# Shaping a nanobody against the toxin RelE

The target is the addiction module toxin RelE from Bacillales: MEKKFEVVFIEEAKKEYRKLDGSVKKLVNVALAKLEVRADELGEDLTSKHGINLIGCRKIKFRNAGIRIVYRIVGNKTEIAEIITIGKREDNEVYKIAAKRLNIPESQ

The starting nanobody, numbered sequentially rather than by an antibody scheme, is: QVQLVESGGGLVQPGRSLRLSCAASGYILSLGSTAWYRQAPGKQRELVASIGSFGGTIYADSVKGRFTISRDNGKNTVYLQMNSLKPEDTAVYYCNVPRENYWGQGTQVTVSS

A model of the two together, with the target as the first chain:
């Protein structure tokens, strides 16, 4: 039985999504539709990357647009793909921003 | 007040098609997932199809290739196109907004010779 996911944004990510230009937003929307079906199979697992513990978070990279999406899967009965960051950022920068938004200490 | 109203059910012969509609009021369907469930007599309610805010679709294996879920945002309505109907598709079909647990009253589909 296939899982289904609701895609939701934290407020900071919603603001970032609204700022995307039309062509980039179309690419992002295709990825978000895929998350609605297989968020647990998509994206790179970010557990223990570069001294930052982002357990449960995943990253999608749009190579041509230079865009990264960091999301996490939460919820019980209705699984939620919660979008944490969207934007043009280097990998290390995106991990630090995601940790800050989730209140995860960088060093422990 | 949220209301989900299903329509389009009926009695049809095997191999024929029906299109179900779920019109919503008091809730904007594009804000989340909308699903079709069905329940045959004496059976548990089962998921038939789902469509998400961004258009991601999920189908039960028993209906893949025959049924298509879609949404018209302008009409705030979700559809289920049911082709190549079989007697096994006989059930009451319900529209559902899973995240909010809203349910319609259902529409009967009967596939019989």
């Amino acid at each position: 039985m296939e899982k289904k996911f609701e895609v939701v944004f934290i407020e900071e990510a919603k603001k970032e999504y609204r700022k995307l230009d039309g062509s980039v937003k179309k690419l992002v929307n295709v990825a978000l539709a895929k998350l609605e079906v297989r968020a647990d199979e998509l994206g790179e697992d970010l557990t223990s990357k570069h001294g930052i513990n982002l357990i449960g978070c995943r990253k999608i990279k749009f190579r041509n647009a230079g865009i990264r999406i960091v999301y996490r899967i939460v919820g019980n009965k209705t699984e939620i793909a919660e979008i944490i960051t969207i934007g043009k950022r280097e990998d290390n920068e995106v991990y630090k921003i995601a940790a800050k938004r989730l209140n995860i200490p960088e060093s422990q | 007040q949220v209301q989900l109203v299903e329509s389009g059910g009926g009695l049809v012969q095997p191999g024929r098609s029906l299109r179900l509609s779920c019109a919503a009021s008091g809730y904007i369907l594009s804000l989340g997932s909308t699903a079709w469930y069905r329940q045959a007599p004496g059976k548990q309610r089962e998921l038939v199809a789902s469509i998400g805010s961004f258009g991601g679709t999920i189908y039960a294996d028993s209906v893949k290739g025959r049924f298509t879920i879609s949404r018209d945002n302008g009409k705030n309505t979700v559809y289920l196109q049911m082709n190549s109907l079989k007697p096994e598709d006989t059930a009451v079909y319900y529209c559902n907004v899973p995240r909010e647990n809203y349910w319609g009253q259902g529409t009967q589909v009967t596939v019989s010779s």

Every structure and change in binding described here is computed, not measured.

## The loops facing the target's Glu6 and Glu36

What does Ser33Ala/Pro98Asp do to the binder, whose Ser33 in CDR1 hydrogen-bonds to the target's Glu6 while Pro98 in CDR3 grazes the target's Lys4? The pair is predicted to destabilize the complex, so the starting design remains the current lead. No reliable pose emerges to show which mutation is responsible.

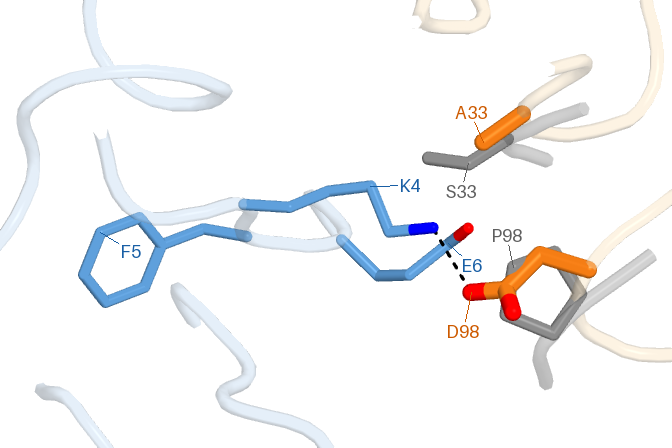
Ser33Ala/Pro98Asp, with old side chains in gray, new ones in orange, and the target's Lys4, Phe5 and Glu6 in blue. In every panel, a dashed line is a polar contact in that particular model; only those that persist from model to model count as bonds in the text.

What if the same two residues change by Ser33Met/Pro98Ser? The predicted effect is neutral, and the pair is not kept. Met33 rests against the target's Lys4, and Ser98 brushes its Glu6. New packing may make up for the lost hydrogen bonds.

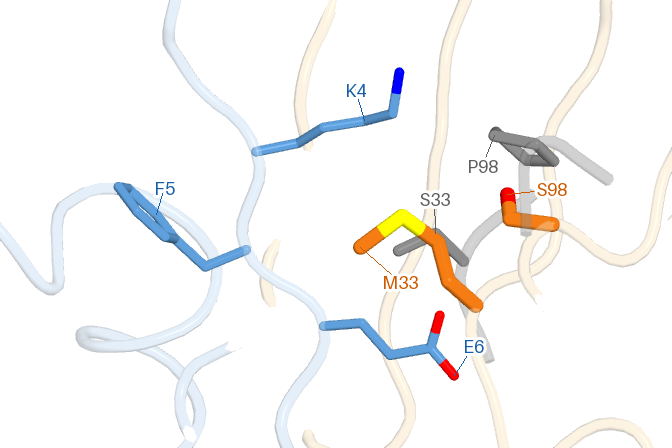
Ser33Met/Pro98Ser beside the target's Lys4, Phe5 and Glu6.

In CDR2, Gly56 makes a backbone hydrogen bond to the target's Glu36, and Tyr59 just reaches the target's Glu2. How does Gly56Tyr/Tyr59Arg fare? The predicted effect is strongly negative. No dependable structure results, but a ring in place of glycine could crowd the loop.

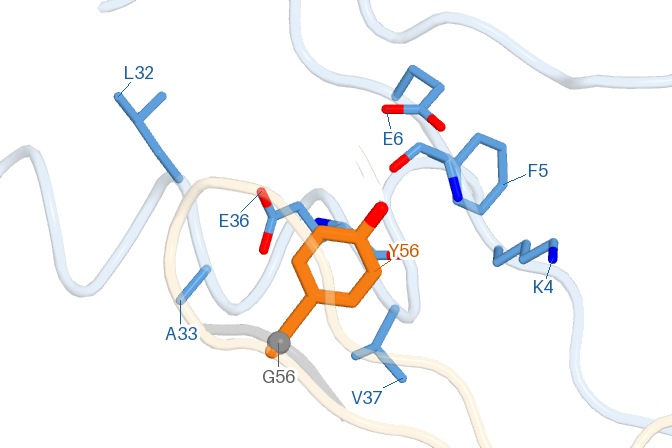
Gly56Tyr laid onto the earlier pose, near the target's Ala33, Glu36 and Val37.

The binder's Gly55 also bonds to the target's Glu36 through its backbone, while Ile58 lies against the target's Glu2, Lys4 and Val37. What about Gly55Asp/Ile58Asn? This step is predicted to destabilize the complex greatly. Its geometry is uncertain, though an acid beside Glu36 and the loss of a hydrophobic side chain could both cost something.

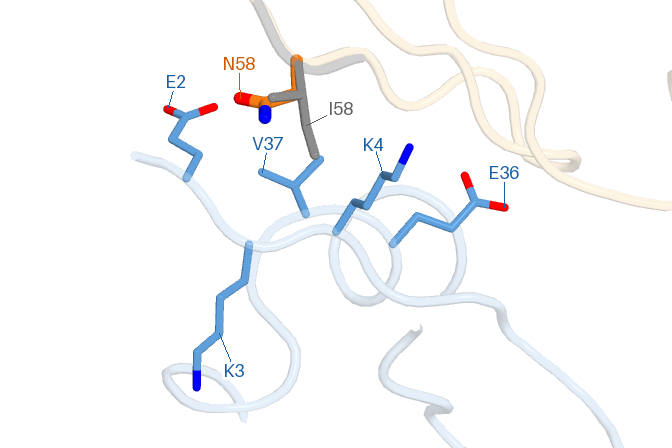
Ile58Asn laid onto the earlier pose, near the target's Glu2, Lys4 and Val37.

And Gly32Asn/Ile58Tyr, which enlarges that isoleucine and replaces a CDR1 glycine skimming the target's Glu6? The predicted effect is negative. The variant cannot be placed reliably, so contacts offer no explanation.

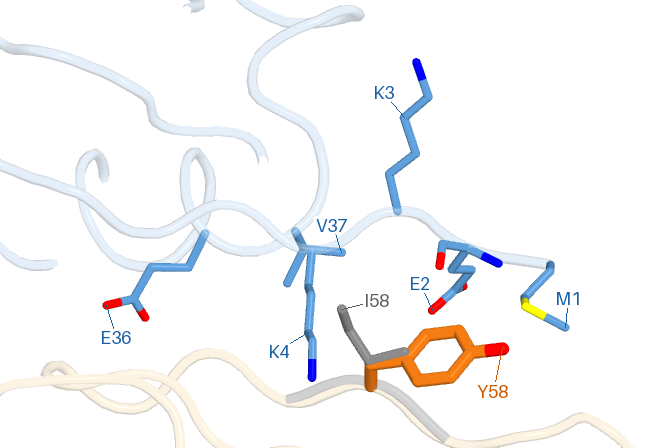
Ile58Tyr laid onto the earlier pose, near the target's Glu2, Lys4 and Val37.

Phe54 in CDR2 nestles among the target's Val7, Phe9, Leu32, Ala33 and Glu36, with a backbone hydrogen bond to the last. What happens with Gly32Asn/Phe54Asn? It is predicted to destabilize the complex and leaves the pose unresolved. A small amide probably suits this largely hydrophobic patch poorly, although Gly32Asn may contribute.

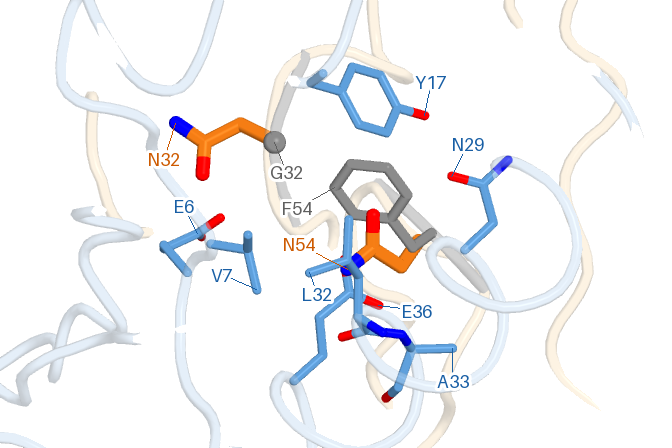
Gly32Asn/Phe54Asn laid onto the earlier pose, near the target's Glu6, Val7, Leu32 and Ala33.

Thr57 in CDR2 has only a glancing contact with the target's Val37. What comes of changing it alongside its neighbor, in Thr57Phe/Ile58Asn? The predicted effect is negative, with no trustworthy pose. Losing the packing of Ile58 is a plausible cause, but that mutation is never tested alone.

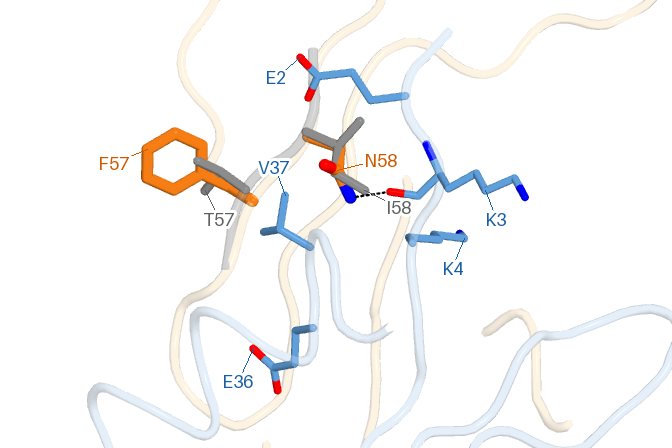
Thr57Phe/Ile58Asn beside the target's Glu2, Lys4 and Val37.

What about Ser33Asp/Ile58Lys, which replaces the serine bonded to the target's Glu6 and the isoleucine against its Glu2, Lys4 and Val37? The pair is predicted to stabilize the complex greatly and becomes the current lead.

Asp33 forms a salt bridge with the target's Lys3 and keeps the backbone hydrogen bond to its Glu6, while Lys58 rests on the target's Glu2. The binder's Thr57 gains a backbone-to-backbone hydrogen bond with Lys3, and its Arg99 now reaches the target's Val8. These gains apparently outweigh placing Asp33 near the target's acidic Glu6 and Glu36, though neither mutation can be credited separately.

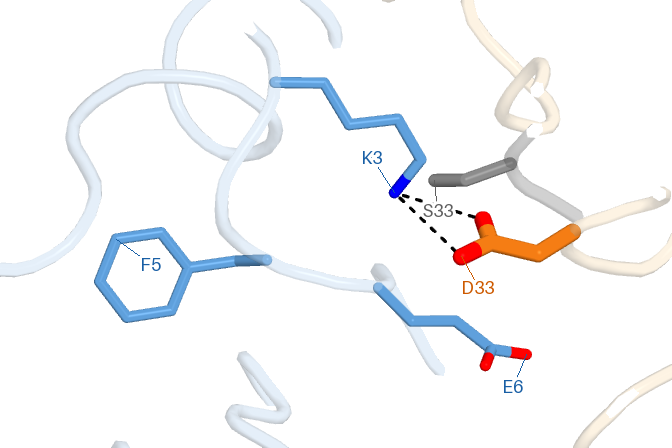
Ser33Asp beside the target's Lys3, Phe5 and Glu6.

## CDR3 and the target's strand

In the current lead, Arg99 lies across the target's Glu6 and Val8, forming a salt bridge with the former, while Ser30 in CDR1 has no steady partner. What does Ser30Asp/Arg99Ser do? The predicted effect is strongly negative, and the binder's placement is unclear. Serine has neither arginine's reach nor its charge, which may account for this.

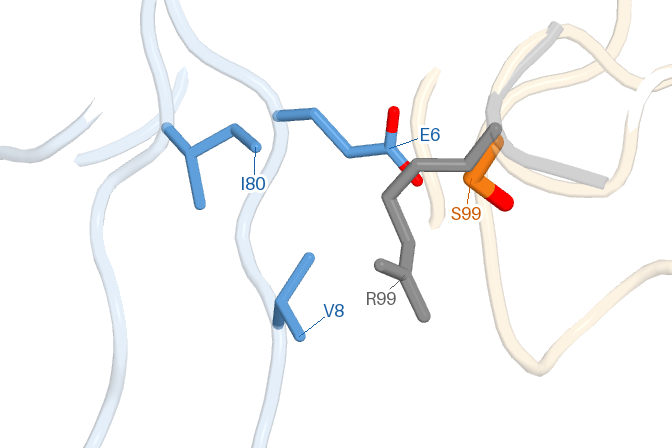
Arg99Ser laid onto the earlier pose, near the target's Glu6, Val8 and Ile80.

What if that arginine and the lysine resting on the target's Glu2 both turn hydrophobic, in Lys58Ala/Arg99Ile? This is predicted to destabilize the complex severely. Ala58 still touches Glu2, and the binder's Tyr59 gains a backbone hydrogen bond to it. Ile99 meets only the target's Glu6, without a salt bridge. Removing two positive charges opposite acidic residues is the likely cost.

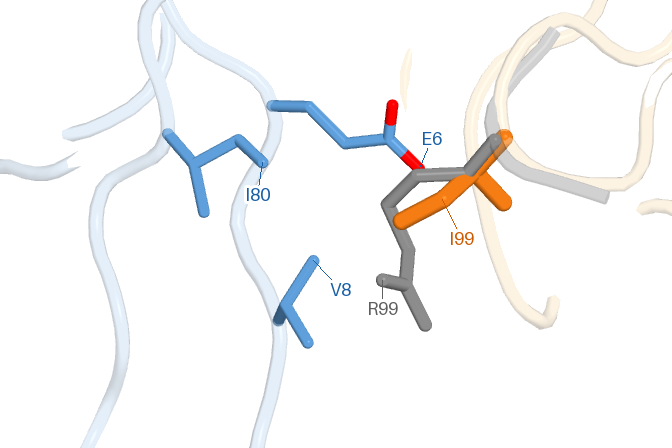
Arg99Ile beside the target's Glu6, Val8 and Ile80.

Phe54Gln/Arg99Lys keeps the charge at position 99 and replaces the ring in the hydrophobic patch, which now also touches the target's Asn29. Which way does it go? The predicted effect is strongly negative. With no settled pose, lost aromatic packing and lysine's different hydrogen bonding both remain possible causes.

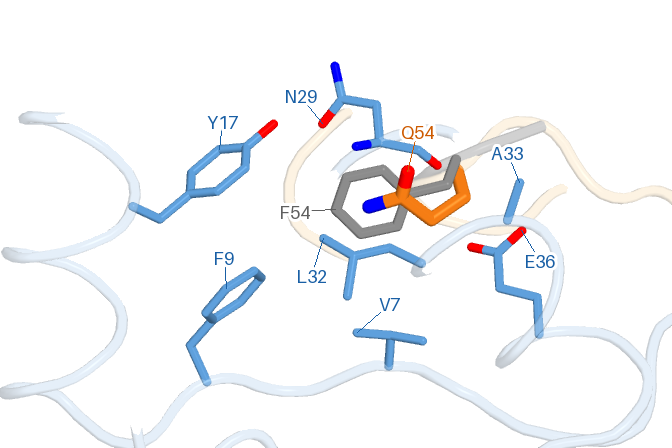
Phe54Gln laid onto the earlier pose, near the target's Val7, Phe9, Asn29 and Leu32.

## Around the target's Lys3

Asp33 pairs with the target's Lys3, and Gly52 in CDR2 lightly contacts the target's Lys3 and Glu36. What follows from Asp33Trp/Gly52Arg? It is predicted to destabilize the complex greatly. No clear pose is found, but tryptophan cannot form the salt bridge, and two bulky residues may not fit.

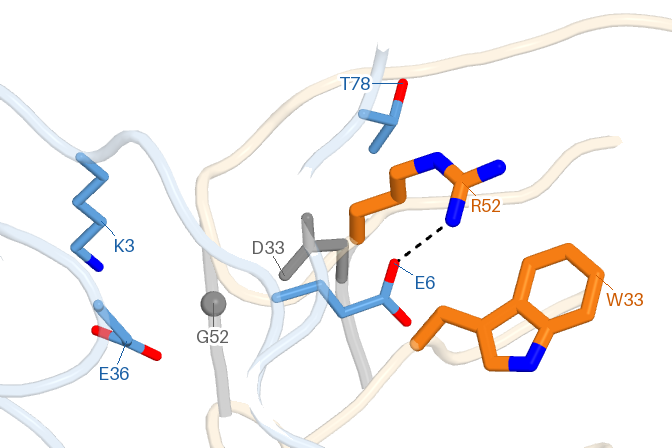
Asp33Trp/Gly52Arg beside the target's Lys3, Glu6 and Glu36.

How about Asp33Tyr/Gly55Ala, changing the same aspartate and a glycine bonded to the target's Glu36? The predicted effect is strongly negative, and the new contacts are uncertain. The missing charge may matter, as may an added methyl group in the CDR2 turn.

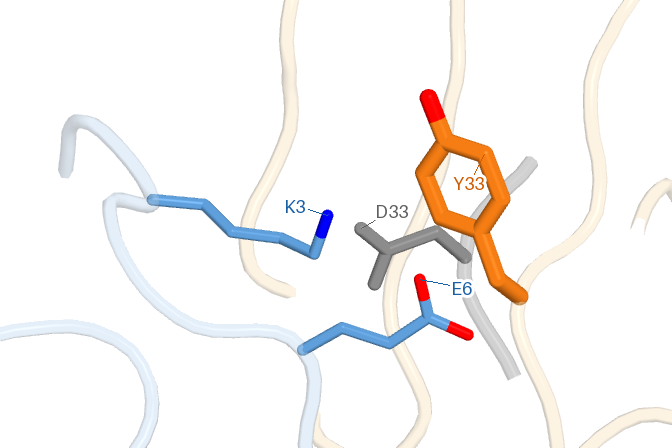
Asp33Tyr beside the target's Lys3 and Glu6.

In CDR2, Ile51 scarcely meets the target's Lys3, while Phe54 covers the hydrophobic patch. What does Ile51Lys/Phe54Arg bring? This step is predicted to destabilize the complex sharply, without a credible pose. Arginine would put a charge against nonpolar residues, and Lys51 might disturb the nanobody's own packing.

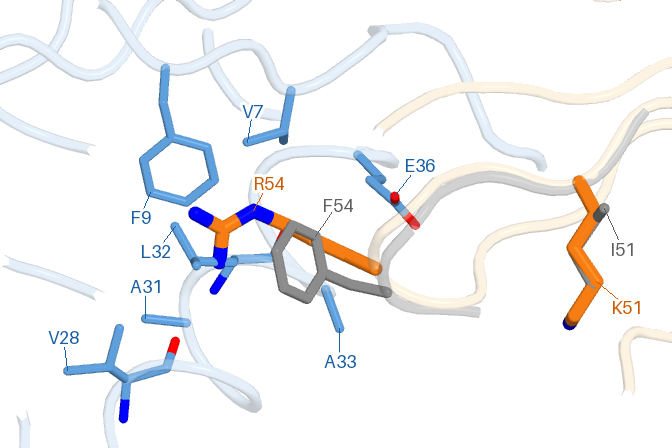
Ile51Lys/Phe54Arg laid onto the earlier pose, near the target's Val7, Phe9 and Leu32.

Two binder residues hold the target's Lys3, Asp33 by charge and Thr57 by its backbone. What is the effect of Asp33Asn/Thr57Ser? The predicted effect is strongly negative. The pose is doubtful, but serine retains the backbone groups while asparagine loses the charge, which points tentatively to the salt bridge.

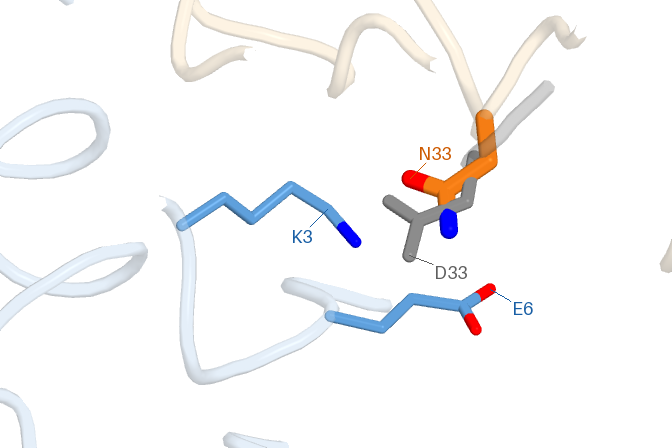
Asp33Asn beside the target's Lys3 and Glu6.

## CDR1 and its neighboring loops

Neither Ser30 in CDR1 nor Glu100 in CDR3 touches the target consistently. What happens with Ser30Asp/Glu100Lys? The predicted effect is positive, and both mutations join the current lead.

The binder shifts, and Asp30 forms salt bridges with Lys14 and Arg18 on a target helix, also packing against Lys14 and making a backbone hydrogen bond to it. The binder's Ile28 meets the target's Glu11, and Leu31 packs and pairs backbones with the target's Phe9. In exchange, the binder's Ser53 and Phe54 lose their backbone bonds to the target's Glu36, and Phe54 leaves Phe9.

Lys100 finds no steady partner, so Asp30 seems the likelier contributor, though it is not isolated. This also suggests that the earlier Ser30Asp/Arg99Ser step suffered from losing arginine.

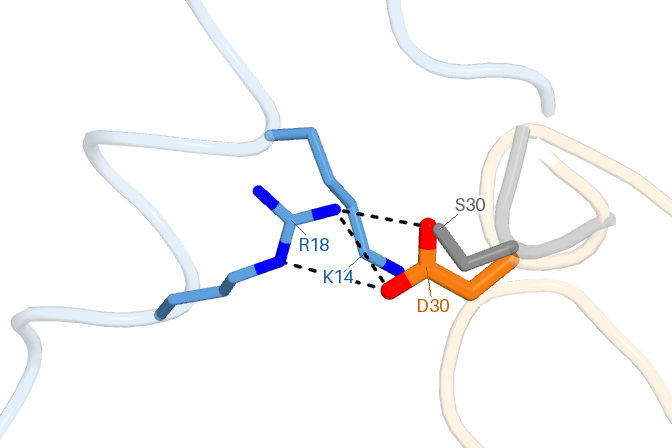
Ser30Asp near the target's Lys14 and Arg18, with the old binder laid onto the new pose.

Leu31 now lies against the target's Phe9, Glu11 and Lys14, and Phe54 against the target's Val7, Tyr17, Asn29, Leu32, Ala33 and Glu36. How does Leu31Ile/Phe54Tyr fare? It is predicted to destabilize the complex greatly. Ile31 loses steady contact, Asp30 loses its bridge to Lys14, and Tyr54 keeps all the ring's partners except Tyr17. Branching nearer the backbone may unseat CDR1, although the added hydroxyl could also matter.

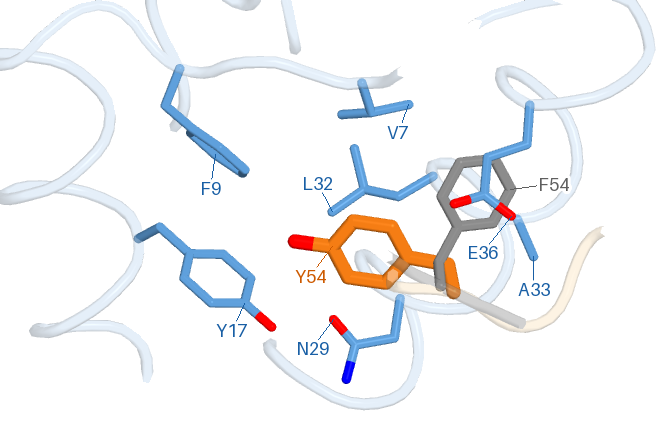
Phe54Tyr near the target's Val7, Tyr17 and Leu32, with the old binder laid onto the new pose.

Asp33 still bridges to the target's Lys3, and Arg99 to the target's Glu6 while touching its Val8 and Ile80. What about Asp33His/Arg99Lys? The predicted effect is strongly negative. His33 keeps the backbone bond to Glu6 but loses Lys3. Lys99 stays on Val8 and Ile80 but trades Glu6 for the target's Glu82, and Phe54 regains the target's Phe9. The original salt bridges seem worth more than these replacements.

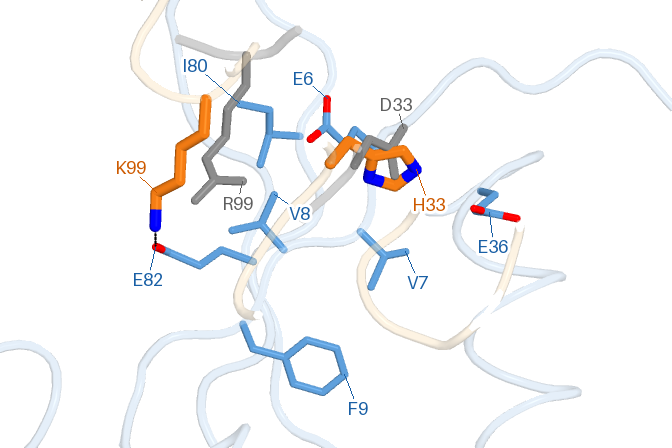
Asp33His/Arg99Lys beside the target's Glu6, Val8, Ile80 and Glu82.

What if that aspartate and the ring in the hydrophobic patch both become aliphatic, in Asp33Val/Phe54Leu? The pair is predicted to destabilize the complex severely. Val33 merely touches the target's Glu6, and Leu54 reaches only the target's Val7, Phe9 and Leu32. Asp30 loses its bridge to the target's Lys14, while Arg99 stops packing against Glu6 and gains a bridge to the target's Glu82. Lost charge pairing and thinner packing probably both contribute.

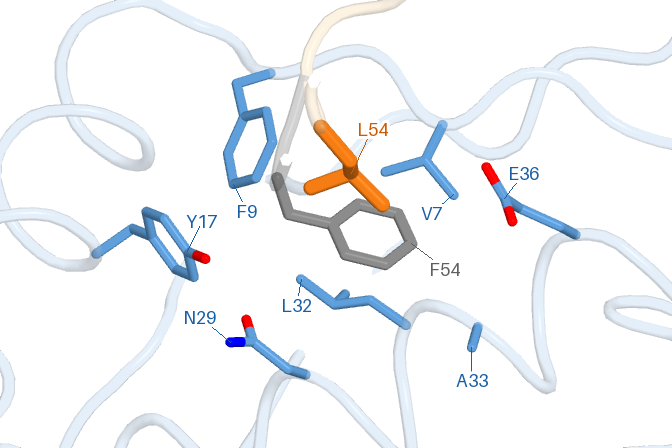
Phe54Leu beside the target's Val7, Phe9 and Leu32.

## The whole interface

The best design carries Ser30Asp/Ser33Asp/Ile58Lys/Glu100Lys. It is predicted to form a far more stable complex than the starting nanobody, with a confidently modelled interface: QVQLVESGGGLVQPGRSLRLSCAASGYILDLGDTAWYRQAPGKQRELVASIGSFGGTKYADSVKGRFTISRDNGKNTVYLQMNSLKPEDTAVYYCNVPRKNYWGQGTQVTVSS

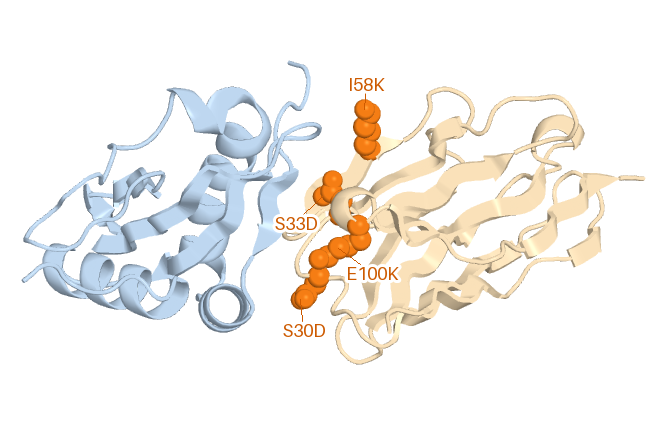
The final complex, with the target in pale blue, the binder in pale orange and the side chains that differ from the start as orange spheres.

What, then, does RelE want from a binder? The predictions favor aspartate at binder position 30, facing the target's Lys14 and Arg18, and at 33, facing its Lys3. They favor arginine at 99 to pair with the target's Glu6 and lie across its Val8 and Ile80. Leucine at 31 packs against the target's Phe9, and phenylalanine at 54 covers the patch around the target's Val7, Leu32 and Ala33. The binder's Lys58 and Lys100 are carried along without a clear role in the final interface.

Because the mutations come in pairs, these preferences are inferences. With that caution, the predictions argue against neutralizing Asp33, replacing Arg99 even with lysine, exchanging Leu31 or Phe54 even for close relatives, and adding side chains to the CDR2 glycines at 52, 55 and 56.